Scientist: Here are the two chains. The target is the quinol monooxygenase YgiN, a bacterial enzyme: MAQRLTVEFFVKAGMEADFEALALPAAARVRADDPGCLQYHFFHALGDSTKYVLVEAWDTAENLAAHGASPAIAGMRELGPLLAERSILHRYED
The binder is a nanobody, and this is its starting sequence: QVQLVESGGGSVQAGGSLRLSCAASGQTSLIHAVGWFRQAPGKEREGVAALDWDDGSTYYADSVKGRFTVSLDNAKNTVYLQMNSLKPEDTALYYCAAEWWPLRNLLRPEEYSYWGQGTQVTVSA

Computed backbone of the complex, before any changes:
């Protein structure tokens, strides 16, 4: 069953370019390397330069779980110092 | 950066209780989750209990359900593991770990970036 989720990111003001420089290659690595990845893209809020949303879709719960420990996710873990607030994960059912 | 310091380990007889503490410092406002993990000699590190800092949800390994309780004192940035009805099989080095990234599985050690040095728990028959 397909797994769909979003992760909201709140970036420190002035760190948006640094965030994108790390986040975009990391997302590309996930799409290329992690089995079952159907979508893994960042979107930027119009009118709020500090807010981004990662939209994810995975073909199975098992592949989503494997993504959480994959080598490709390591680049995402480098984003922490650039954040002003905790990220928010929302999980959705089809 | 987050620093984690465990305390409260020690030796007890089977059936006894211990309370472990994990004091977090640094950028604690970014913490999404804290987990307790344990490693016995010759075994892989395994998840014991975890707490989601956003909503307070708790998760437990089957082997400890009903005996162990994880809790958060937000004012002190400290997570506790209350361990009751201890068994010799609970003997291990216990670690706390924290992560800012929203986790898919809070009991999986590979999802955590920040680790304490561990505290020994020994349960004698």
């Amino acid at each position: 069953m397909a797994q769909r989720l979003t992760v909201e990111f709140f970036v420190k003001a002035g760190m948006e370019a640094d965030f994108e420089a790390l986040a975009l290659p990391a997302a590309a690595r996930v799409r290329a390397d992690d089995p079952g990845c159907l979508q893994y893209h960042f979107f930027h809020a119009l009118g709020d330069s500090t807010k981004y949303v990662l939209v994810e879709a995975w073909d199975t719960a098992e592949n989503l779980a494997a993504h959480g420990a994959s080598p490709a996710i390591a680049g995402m873990r480098e984003l922490g110092p650039l954040l002003a607030e905790r990220s928010i994960l929302h999980r959705y059912e089809d | 950066q987050v620093q984690l310091v465990e305390s409260g380990g020690g030796s007890v007889q089977a059936g006894g209780s211990l309370r472990l503490s994990c004091a977090a410092s640094g950028q604690t406002s970014l913490i999404h989750a804290v987990g307790w993990f344990r490693q016995a000699p010759g075994k892989e590190r395994e998840g014991v209990a975890a707490l989601d800092w956003d909503d307070g949800s708790t998760y437990y390994a089957d082997s400890v359900k009903g005996r162990f309780t994880v809790s958060l004192d937000n004012a002190k940035n400290t997570v506790y593991l209350q361990m009751n009805s201890l068994k010799p099989e609970d003997t291990a080095l216990y670690y706390c770990a924290a992560e800012w990234w929203p986790l898919r599985n809070l009991l999986r050690p590979e999802e955590y970036s920040y680790w304490g040095q561990g505290t020994q728990v020994t349960v004698s028959a």
Where does the nanobody sit?

Colleague: Its first and third loops do most of the work, with help from D54 in the second. Numbering simply runs along each chain as shown. In the third loop, W100 and W101 lie against a greasy patch of the target around F9, M76, L79 and L83, and P102 reaches V7 and L89. Acids E99, E110 and E111 gather near the target's R77, while R104 pairs with its E56 and R108 holds the backbone of its A65. The first loop lies along the target's L83 to R86. All of this is computed: both the structures and the verdicts on binding are model predictions, and no experiment stands behind them.

Scientist: The first replacement is L30V, in the first loop. L30 packs against the target's L83 and E85. Does L30V sacrifice binding strength?

Colleague: No, predicted strength improves, so L30V is carried forward. V30 keeps both contacts. Nearby, the side chain of Q27 now hydrogen-bonds to the backbone of the target's G80 and L83, and W53 packs on its R86. Valine is still greasy but smaller, which may let the loop settle more closely.

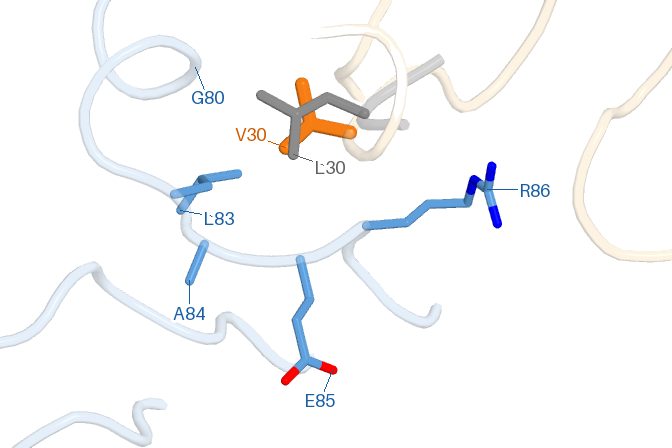
Close-up of L30V, with the old side chain in gray, the new one in orange and the target's G80, L83, A84, E85 and R86 in blue. These views use one predicted model apiece and draw its polar contacts as dashes; some don't hold up in repeat predictions, and the text doesn't count them.

Scientist: Next is I31V/R108G. I31 offers a backbone hydrogen bond to the target's R86. R108's side chain bonds to the backbone of A65 and lies on A69. Could this pair cost the binder some of its grip on the target?

Colleague: Yes, the grip is predicted to loosen, and the best design so far stays as it was. Neither new residue is placed with confidence. Glycine has no side chain to replace what R108 does, a likely reason, though the pair can't be separated here.

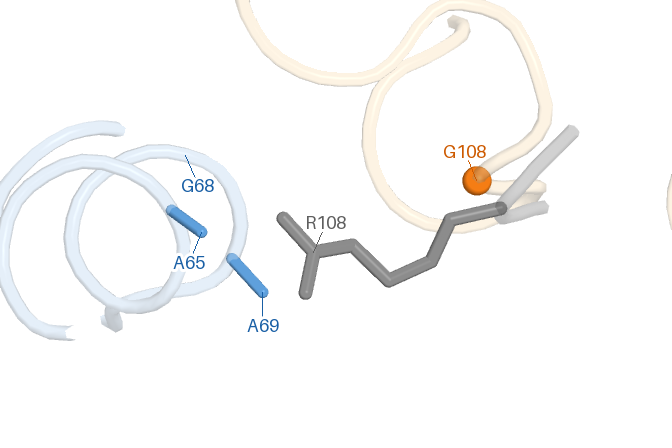
Close-up of R108G, with the target's A65, G68 and A69.

Scientist: Now W101D/R104K. W101 is buried against the target's F9, L54, I73 and M76, while R104 forms a salt bridge with E56 and rests on L64 and A65. After this change, how well does the binder bind?

Colleague: Probably far less well than before, so it is dropped. The model gives no reliable position for either residue. A small charged side chain is a poor match for a greasy patch, which probably counts against W101D. What R104K contributes is unknown.

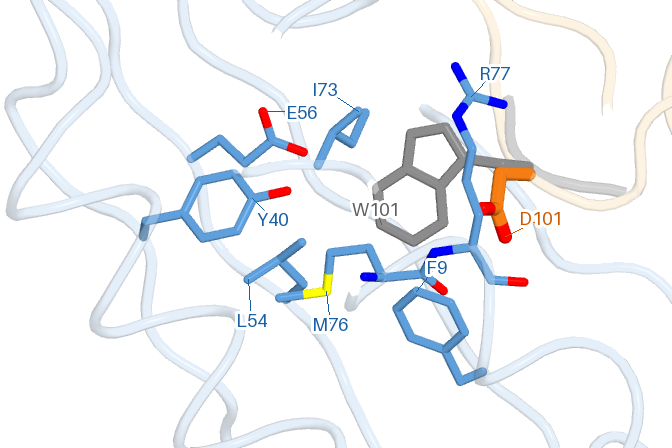
Close-up of W101D, laid onto the earlier design's pose, with the target's F9, Y40, L54, E56, I73, M76 and R77.

Scientist: T28K is a single replacement in the first loop. T28 only just reaches the target's R86. Does T28K sacrifice binding strength?

Colleague: Yes, some strength is predicted to be sacrificed, and the best design so far is kept. K28 has no dependable placement. It brings a positive charge towards an arginine that is already positive, so repulsion is a plausible cause.

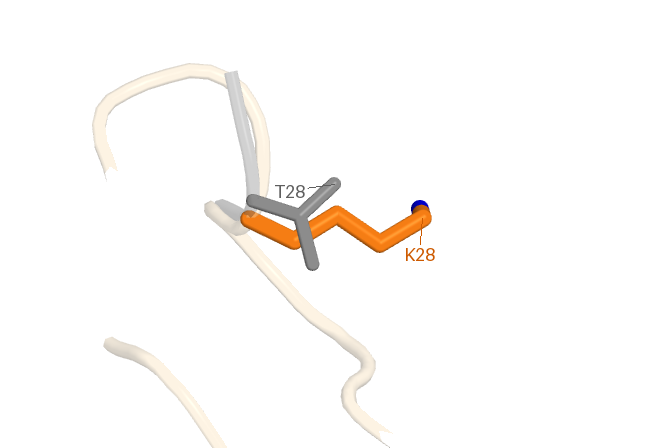
Close-up of T28K, with no target residue near enough to be drawn.

Scientist: E111D keeps the charge but shortens the side chain. E111 rests on the target's G68, and its backbone hydrogen-bonds to R77. Could E111D cost the binder some of its grip?

Colleague: Yes, the predicted grip loosens, and E111 stays. The pose around D111 is too uncertain to read. Since the charge is unchanged, the lost length is the likelier problem: aspartate may not reach as far across G68.

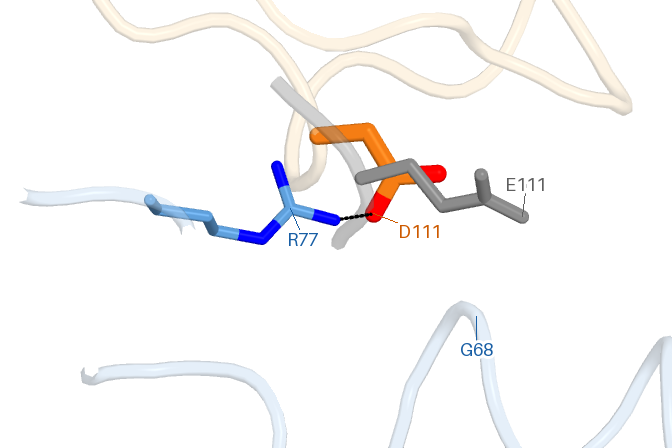
Close-up of E111D, with the target's G68 and R77.

Scientist: V30R returns to the position changed first. V30 packs on the target's L83 and E85. After V30R, how well does this binder bind?

Colleague: Probably far less well than before, so V30 remains. No trustworthy contacts are predicted for R30. The target's E85 might seem to invite a positive charge, but K12 and R86 are also close, and a long charged chain gives up valine's compact, greasy fit.

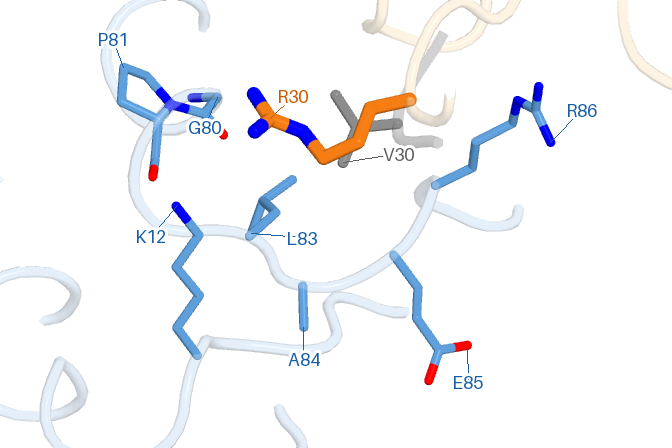
Close-up of V30R, with the target's K12, G80, P81, L83, A84, E85 and R86.

Scientist: I31T/E111N touches both loops. I31 bonds to the target's R86 through its backbone, and E111 has the G68 and R77 contacts we've covered. Does this pair sacrifice binding strength?

Colleague: Yes, the model expects weaker binding, and the pair is not kept. Neither residue is positioned clearly. Asparagine is shorter than glutamate and carries no charge to offer R77, which may explain part of the loss. The share due to I31T can't be told.

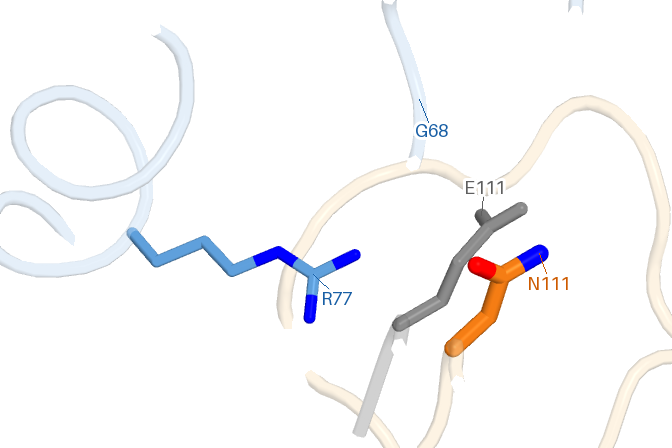
Close-up of E111N, with the target's G68 and R77.

Scientist: S29L/P102D comes next. S29 sits at the edge of the target's A84, E85 and R86, and P102 packs on V7, S87 and L89. Could it cost the binder some of its grip?

Colleague: Yes, and the predicted loss is large, so both original residues stay. The model is unsure where either replacement goes. Putting a charge where proline met V7 and L89 is a likely fault, but S29L changed at the same time.

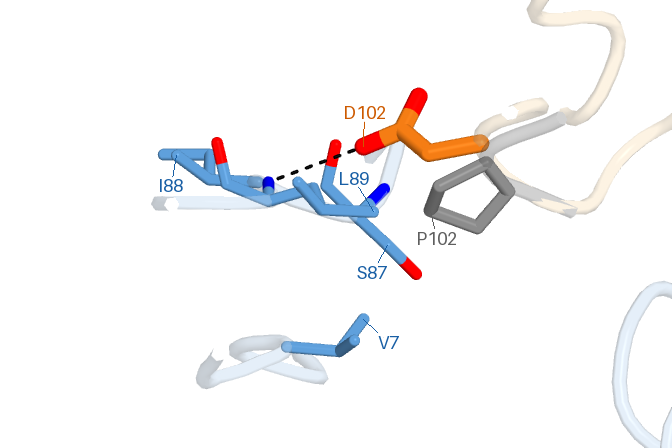
Close-up of P102D, with the target's V7, S87, I88 and L89.

Scientist: Here's I31L/E111R. It keeps position 31 greasy but reverses the charge at 111, beside the target's R77. After it, how well does the binder bind?

Colleague: Probably less well than before, and the best design so far is unchanged. Again, neither side chain has a settled place in the model. Arginine facing arginine should repel, a reasonable suspicion, with I31L's part left open.

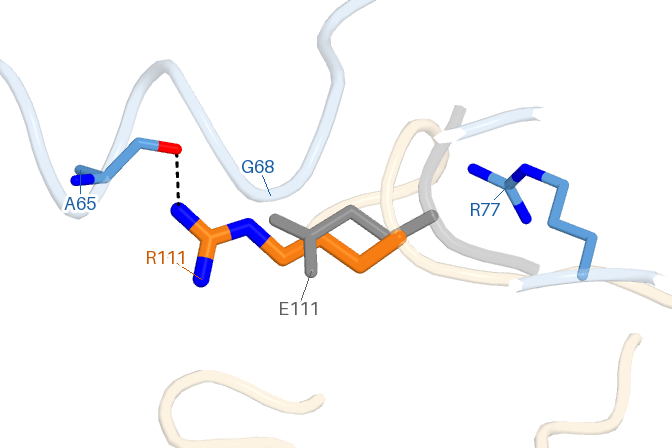
Close-up of E111R, with the target's A65, G68 and R77.

Scientist: E99G is on its own. E99 forms a salt bridge with the target's R77. Does E99G sacrifice binding strength?

Colleague: Yes, a great deal of it, by prediction, so E99 is retained. G99 has no confidently modelled contact. Glycine can't supply the negative charge that pairs with R77, and because nothing else changed, the loss belongs to this position.

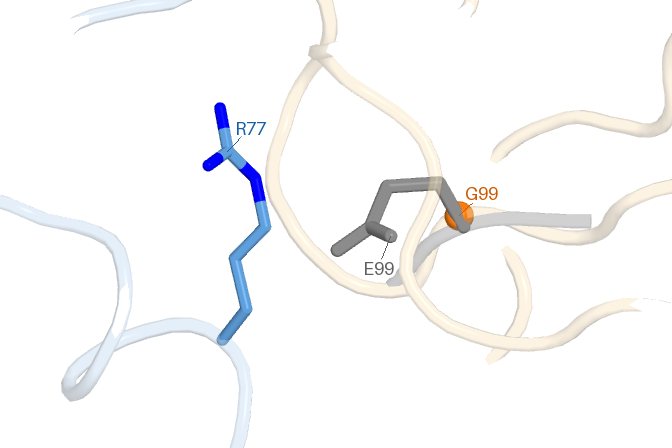
Close-up of E99G, with the target's R77.

Scientist: H32E/W101S joins the two loops. H32 lies just within reach of the target's R86, and W101 covers F9, L54, I73 and M76. Could it cost the binder some of its grip?

Colleague: Yes, the grip is predicted to loosen badly, and the pair is rejected. Neither residue gets a firm position. Serine is too small and polar to cover the greasy surface under W101, which probably matters. H32E can't be judged from this design.

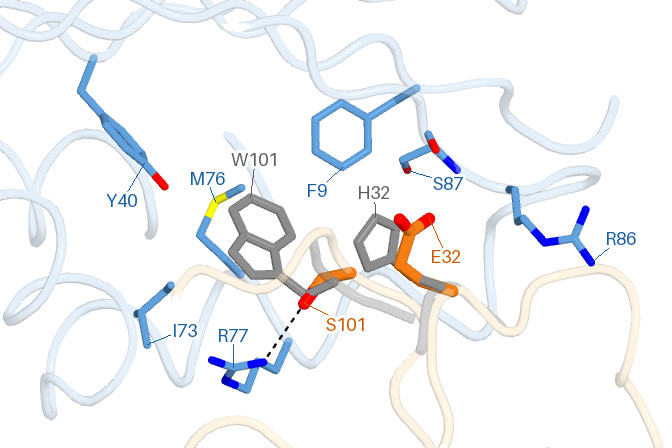
Close-up of H32E/W101S, with the target's F9, Y40, I73, M76, R77, R86 and S87.

Scientist: S29D/W100L puts an acid in the first loop and trims a tryptophan in the third. S29 still only brushes A84 to R86. W100 packs on the target's F9, M76, R77, L79, G80 and L83, and bonds to R77's backbone. After this, how well does the binder bind?

Colleague: Probably far better than before, so both replacements are carried forward. L100 now packs on the target's G80 and P81, and D29 makes a backbone hydrogen bond to R86. T28 gains one to R86 as well, H32 bonds to S87, and Q27 moves its bond to the backbone of P81. An acid near R86 is sensible chemistry, but W100L gives up many contacts, and the gain can't be divided between the two.

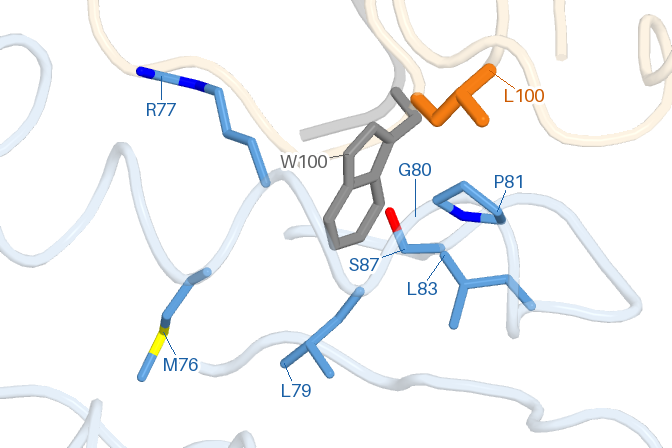
Close-up of W100L, with the target's M76, R77, L79, G80, P81, L83 and S87.

Scientist: I31V/H32E brings back two replacements, this time together. I31 bonds to the target's R86 through its backbone, and H32 bonds to S87. Does the pair sacrifice binding strength?

Colleague: No, predicted strength improves, and this becomes the best design so far. V31 keeps the backbone bond to R86. E32's side chain bonds to S87 and also to its backbone, while D29 loses its bond to R86. The extra bond at E32 may help, though V31 could share the credit.

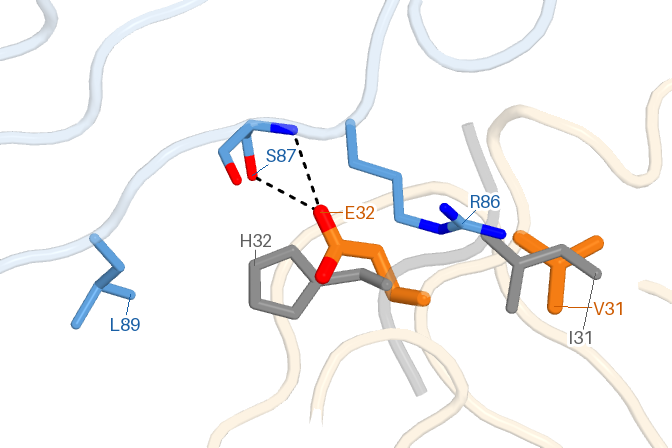
Close-up of I31V/H32E, with the target's R86, S87 and L89.

Scientist: R104Y/R108W swaps two arginines for aromatics. R104 has its salt bridge to the target's E56 and packs on L64 and G68. R108 bonds to A65's backbone and packs on A69. Could the pair cost the binder some of its grip?

Colleague: Yes, heavily, according to the prediction, so both arginines stay. Neither aromatic is placed reliably. Tyrosine has no positive charge to pair with E56, a probable weakness, but this design doesn't show which replacement does the harm.

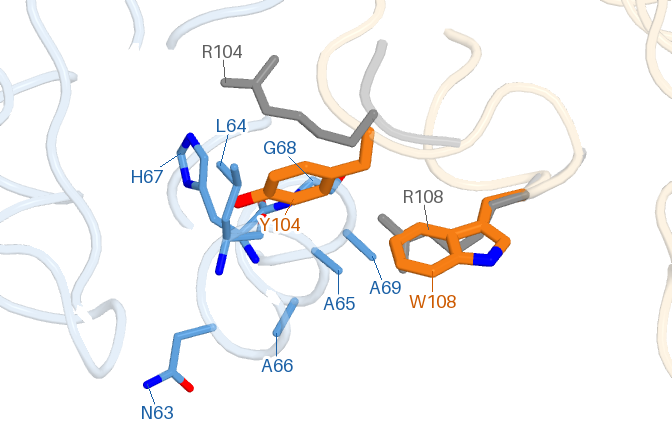
Close-up of R104Y/R108W, laid onto the earlier design's pose, with the target's N63, L64, A65, A66, H67, G68 and A69.

Scientist: Then R108W alone, with R104 left in place. After it, how well does this binder bind?

Colleague: Probably far less well than before, and R108 is kept. W108 has no clear pose. This design isolates the position: R108W is enough for a large predicted loss by itself. Tryptophan is bulky and lacks arginine's charge and rich hydrogen bonding, a likely reason.

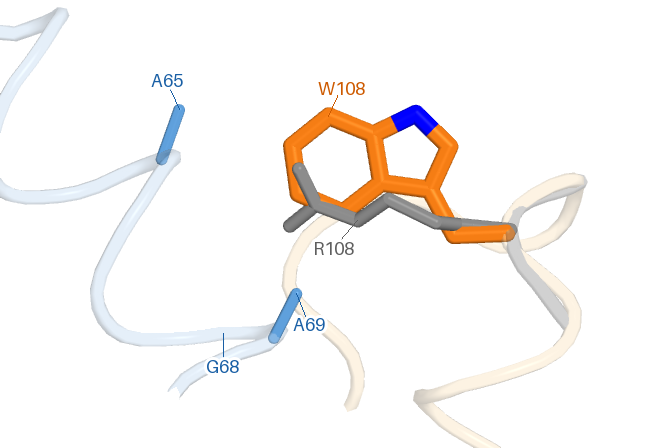
Close-up of R108W, laid onto the earlier design's pose, with the target's A65, G68 and A69.

Scientist: V30H/V31W enlarges two neighbours. V30 packs on the target's A84 and E85, and V31 gives R86 its backbone bond. Does the pair sacrifice binding strength?

Colleague: Yes, much of it is predicted to go, so both valines remain. Yet the contacts look busy: H30 still packs on A84 and E85 and bonds to L83's backbone, W31 keeps the bond to R86, and E32 gains a salt bridge there. T28 loses its bond to R86, but the contacts don't explain so large a drop.

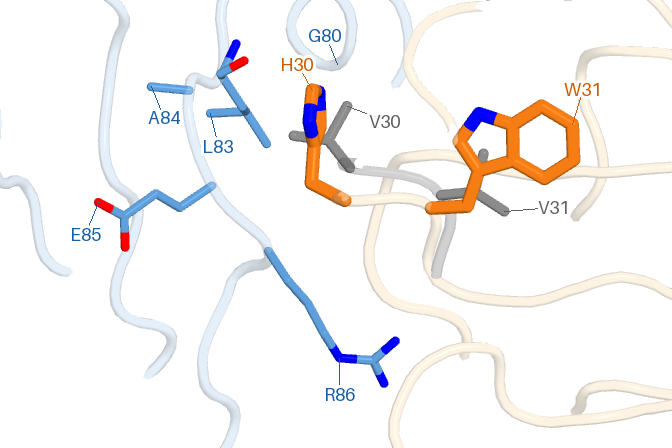
Close-up of V30H/V31W, with the target's G80, L83, A84, E85 and R86.

Scientist: L100Y/E110Q is in the third loop. L100 packs on the target's G80 and P81. E110 packs on A69 and bonds to R77 through its backbone. Could it cost the binder some of its grip?

Colleague: Yes, the predicted grip loosens, and the best design so far stands. Both residues keep the contacts they had, and D54 even regains a salt bridge to R86. Glutamine does remove a negative charge near R77, which may matter, but the contacts leave the result mostly unexplained.

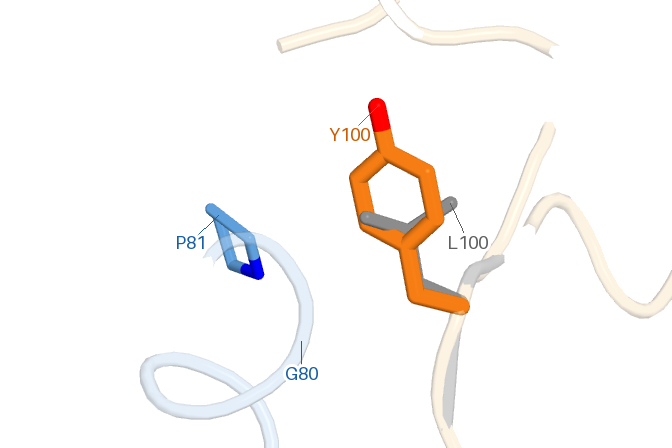
Close-up of L100Y, with the target's G80 and P81.

Scientist: T28Q/D54Y works around the target's R86. T28 bonds to it through the backbone, and D54 packs on it. After this, how well does the binder bind?

Colleague: Probably less well than before, so neither is adopted. Y54 still packs on R86, but Q28 holds no steady contact, and V30 loses A84. Tyrosine also removes an acid beside an arginine, a possible cost that can't be separated from T28Q.

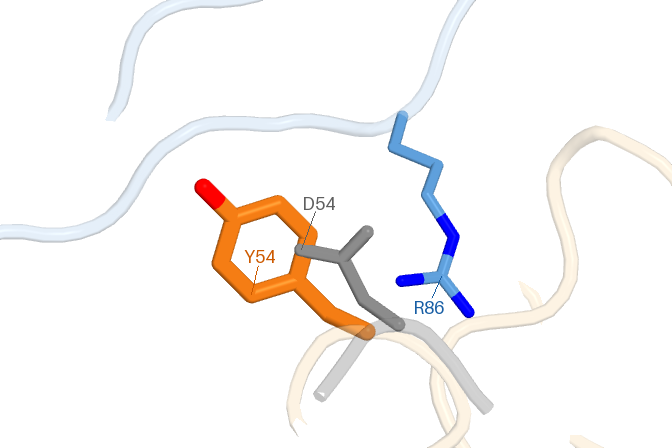
Close-up of D54Y, with the target's R86.

Scientist: V30W tests position 30 alone, where valine packs on the target's A84 and E85. Does it sacrifice binding strength?

Colleague: Yes, a large share, by prediction, and V30 stays. W30 can't be located with confidence. It is greasy, as valine is, so sheer size is the likelier trouble.

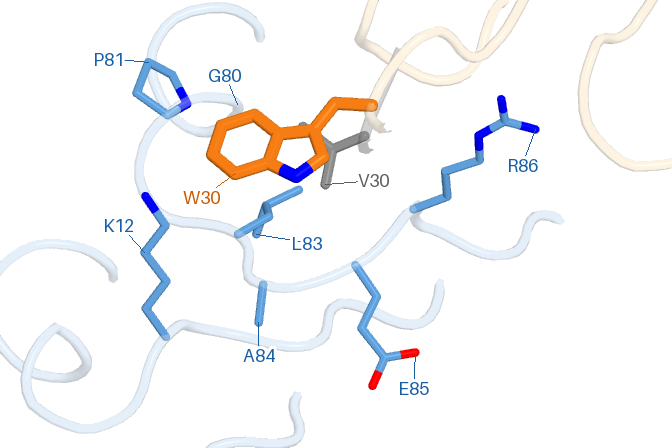
Close-up of V30W, with the target's K12, G80, P81, L83, A84, E85 and R86.

Scientist: That completes the set. Which design comes out on top?

Colleague: The one carrying S29D, L30V, I31V, H32E and W100L, which is predicted to bind far better than the starting nanobody: QVQLVESGGGSVQAGGSLRLSCAASGQTDVVEAVGWFRQAPGKEREGVAALDWDDGSTYYADSVKGRFTVSLDNAKNTVYLQMNSLKPEDTALYYCAAELWPLRNLLRPEEYSYWGQGTQVTVSA

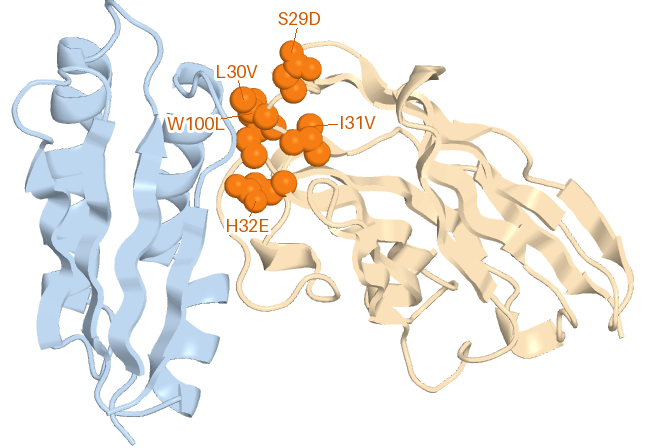
The whole final complex, with the target in pale blue, the binder in pale orange and the side chains that differ from the start as orange spheres.

Scientist: So what does this target want from a binder?

Colleague: In the third loop, the predictions favor a large aromatic at 101 over the target's F9, M76, L79 and L83; both designs with a small polar residue there fell far behind, each alongside another change. They favor acids near R77. E99 and E111 each have a single replacement showing a loss, and at 111 both length and negative charge seem to matter. The case for E110 is weaker, since it changed only alongside L100. R108 should stay arginine, and R104, paired with E56, looks worth keeping, though it was never tested alone. P102 suits its greasy surroundings, with the same caution.

Scientist: And the first loop?

Colleague: Position 30 wants something small and greasy against A84 and E85: valine is predicted to beat leucine, while arginine and tryptophan each lose badly. Position 28 should avoid lysine near R86. Valine at 31 and glutamate at 32 do well together, as do aspartate at 29 and leucine at 100, but neither pair has been split. The broad advice is to put acids near the target's R77 and R86, keep the greasy patch covered, and avoid bulk or added positive charge along the first loop. And don't simply count contacts: some designs keep nearly all of theirs and are still predicted to bind worse.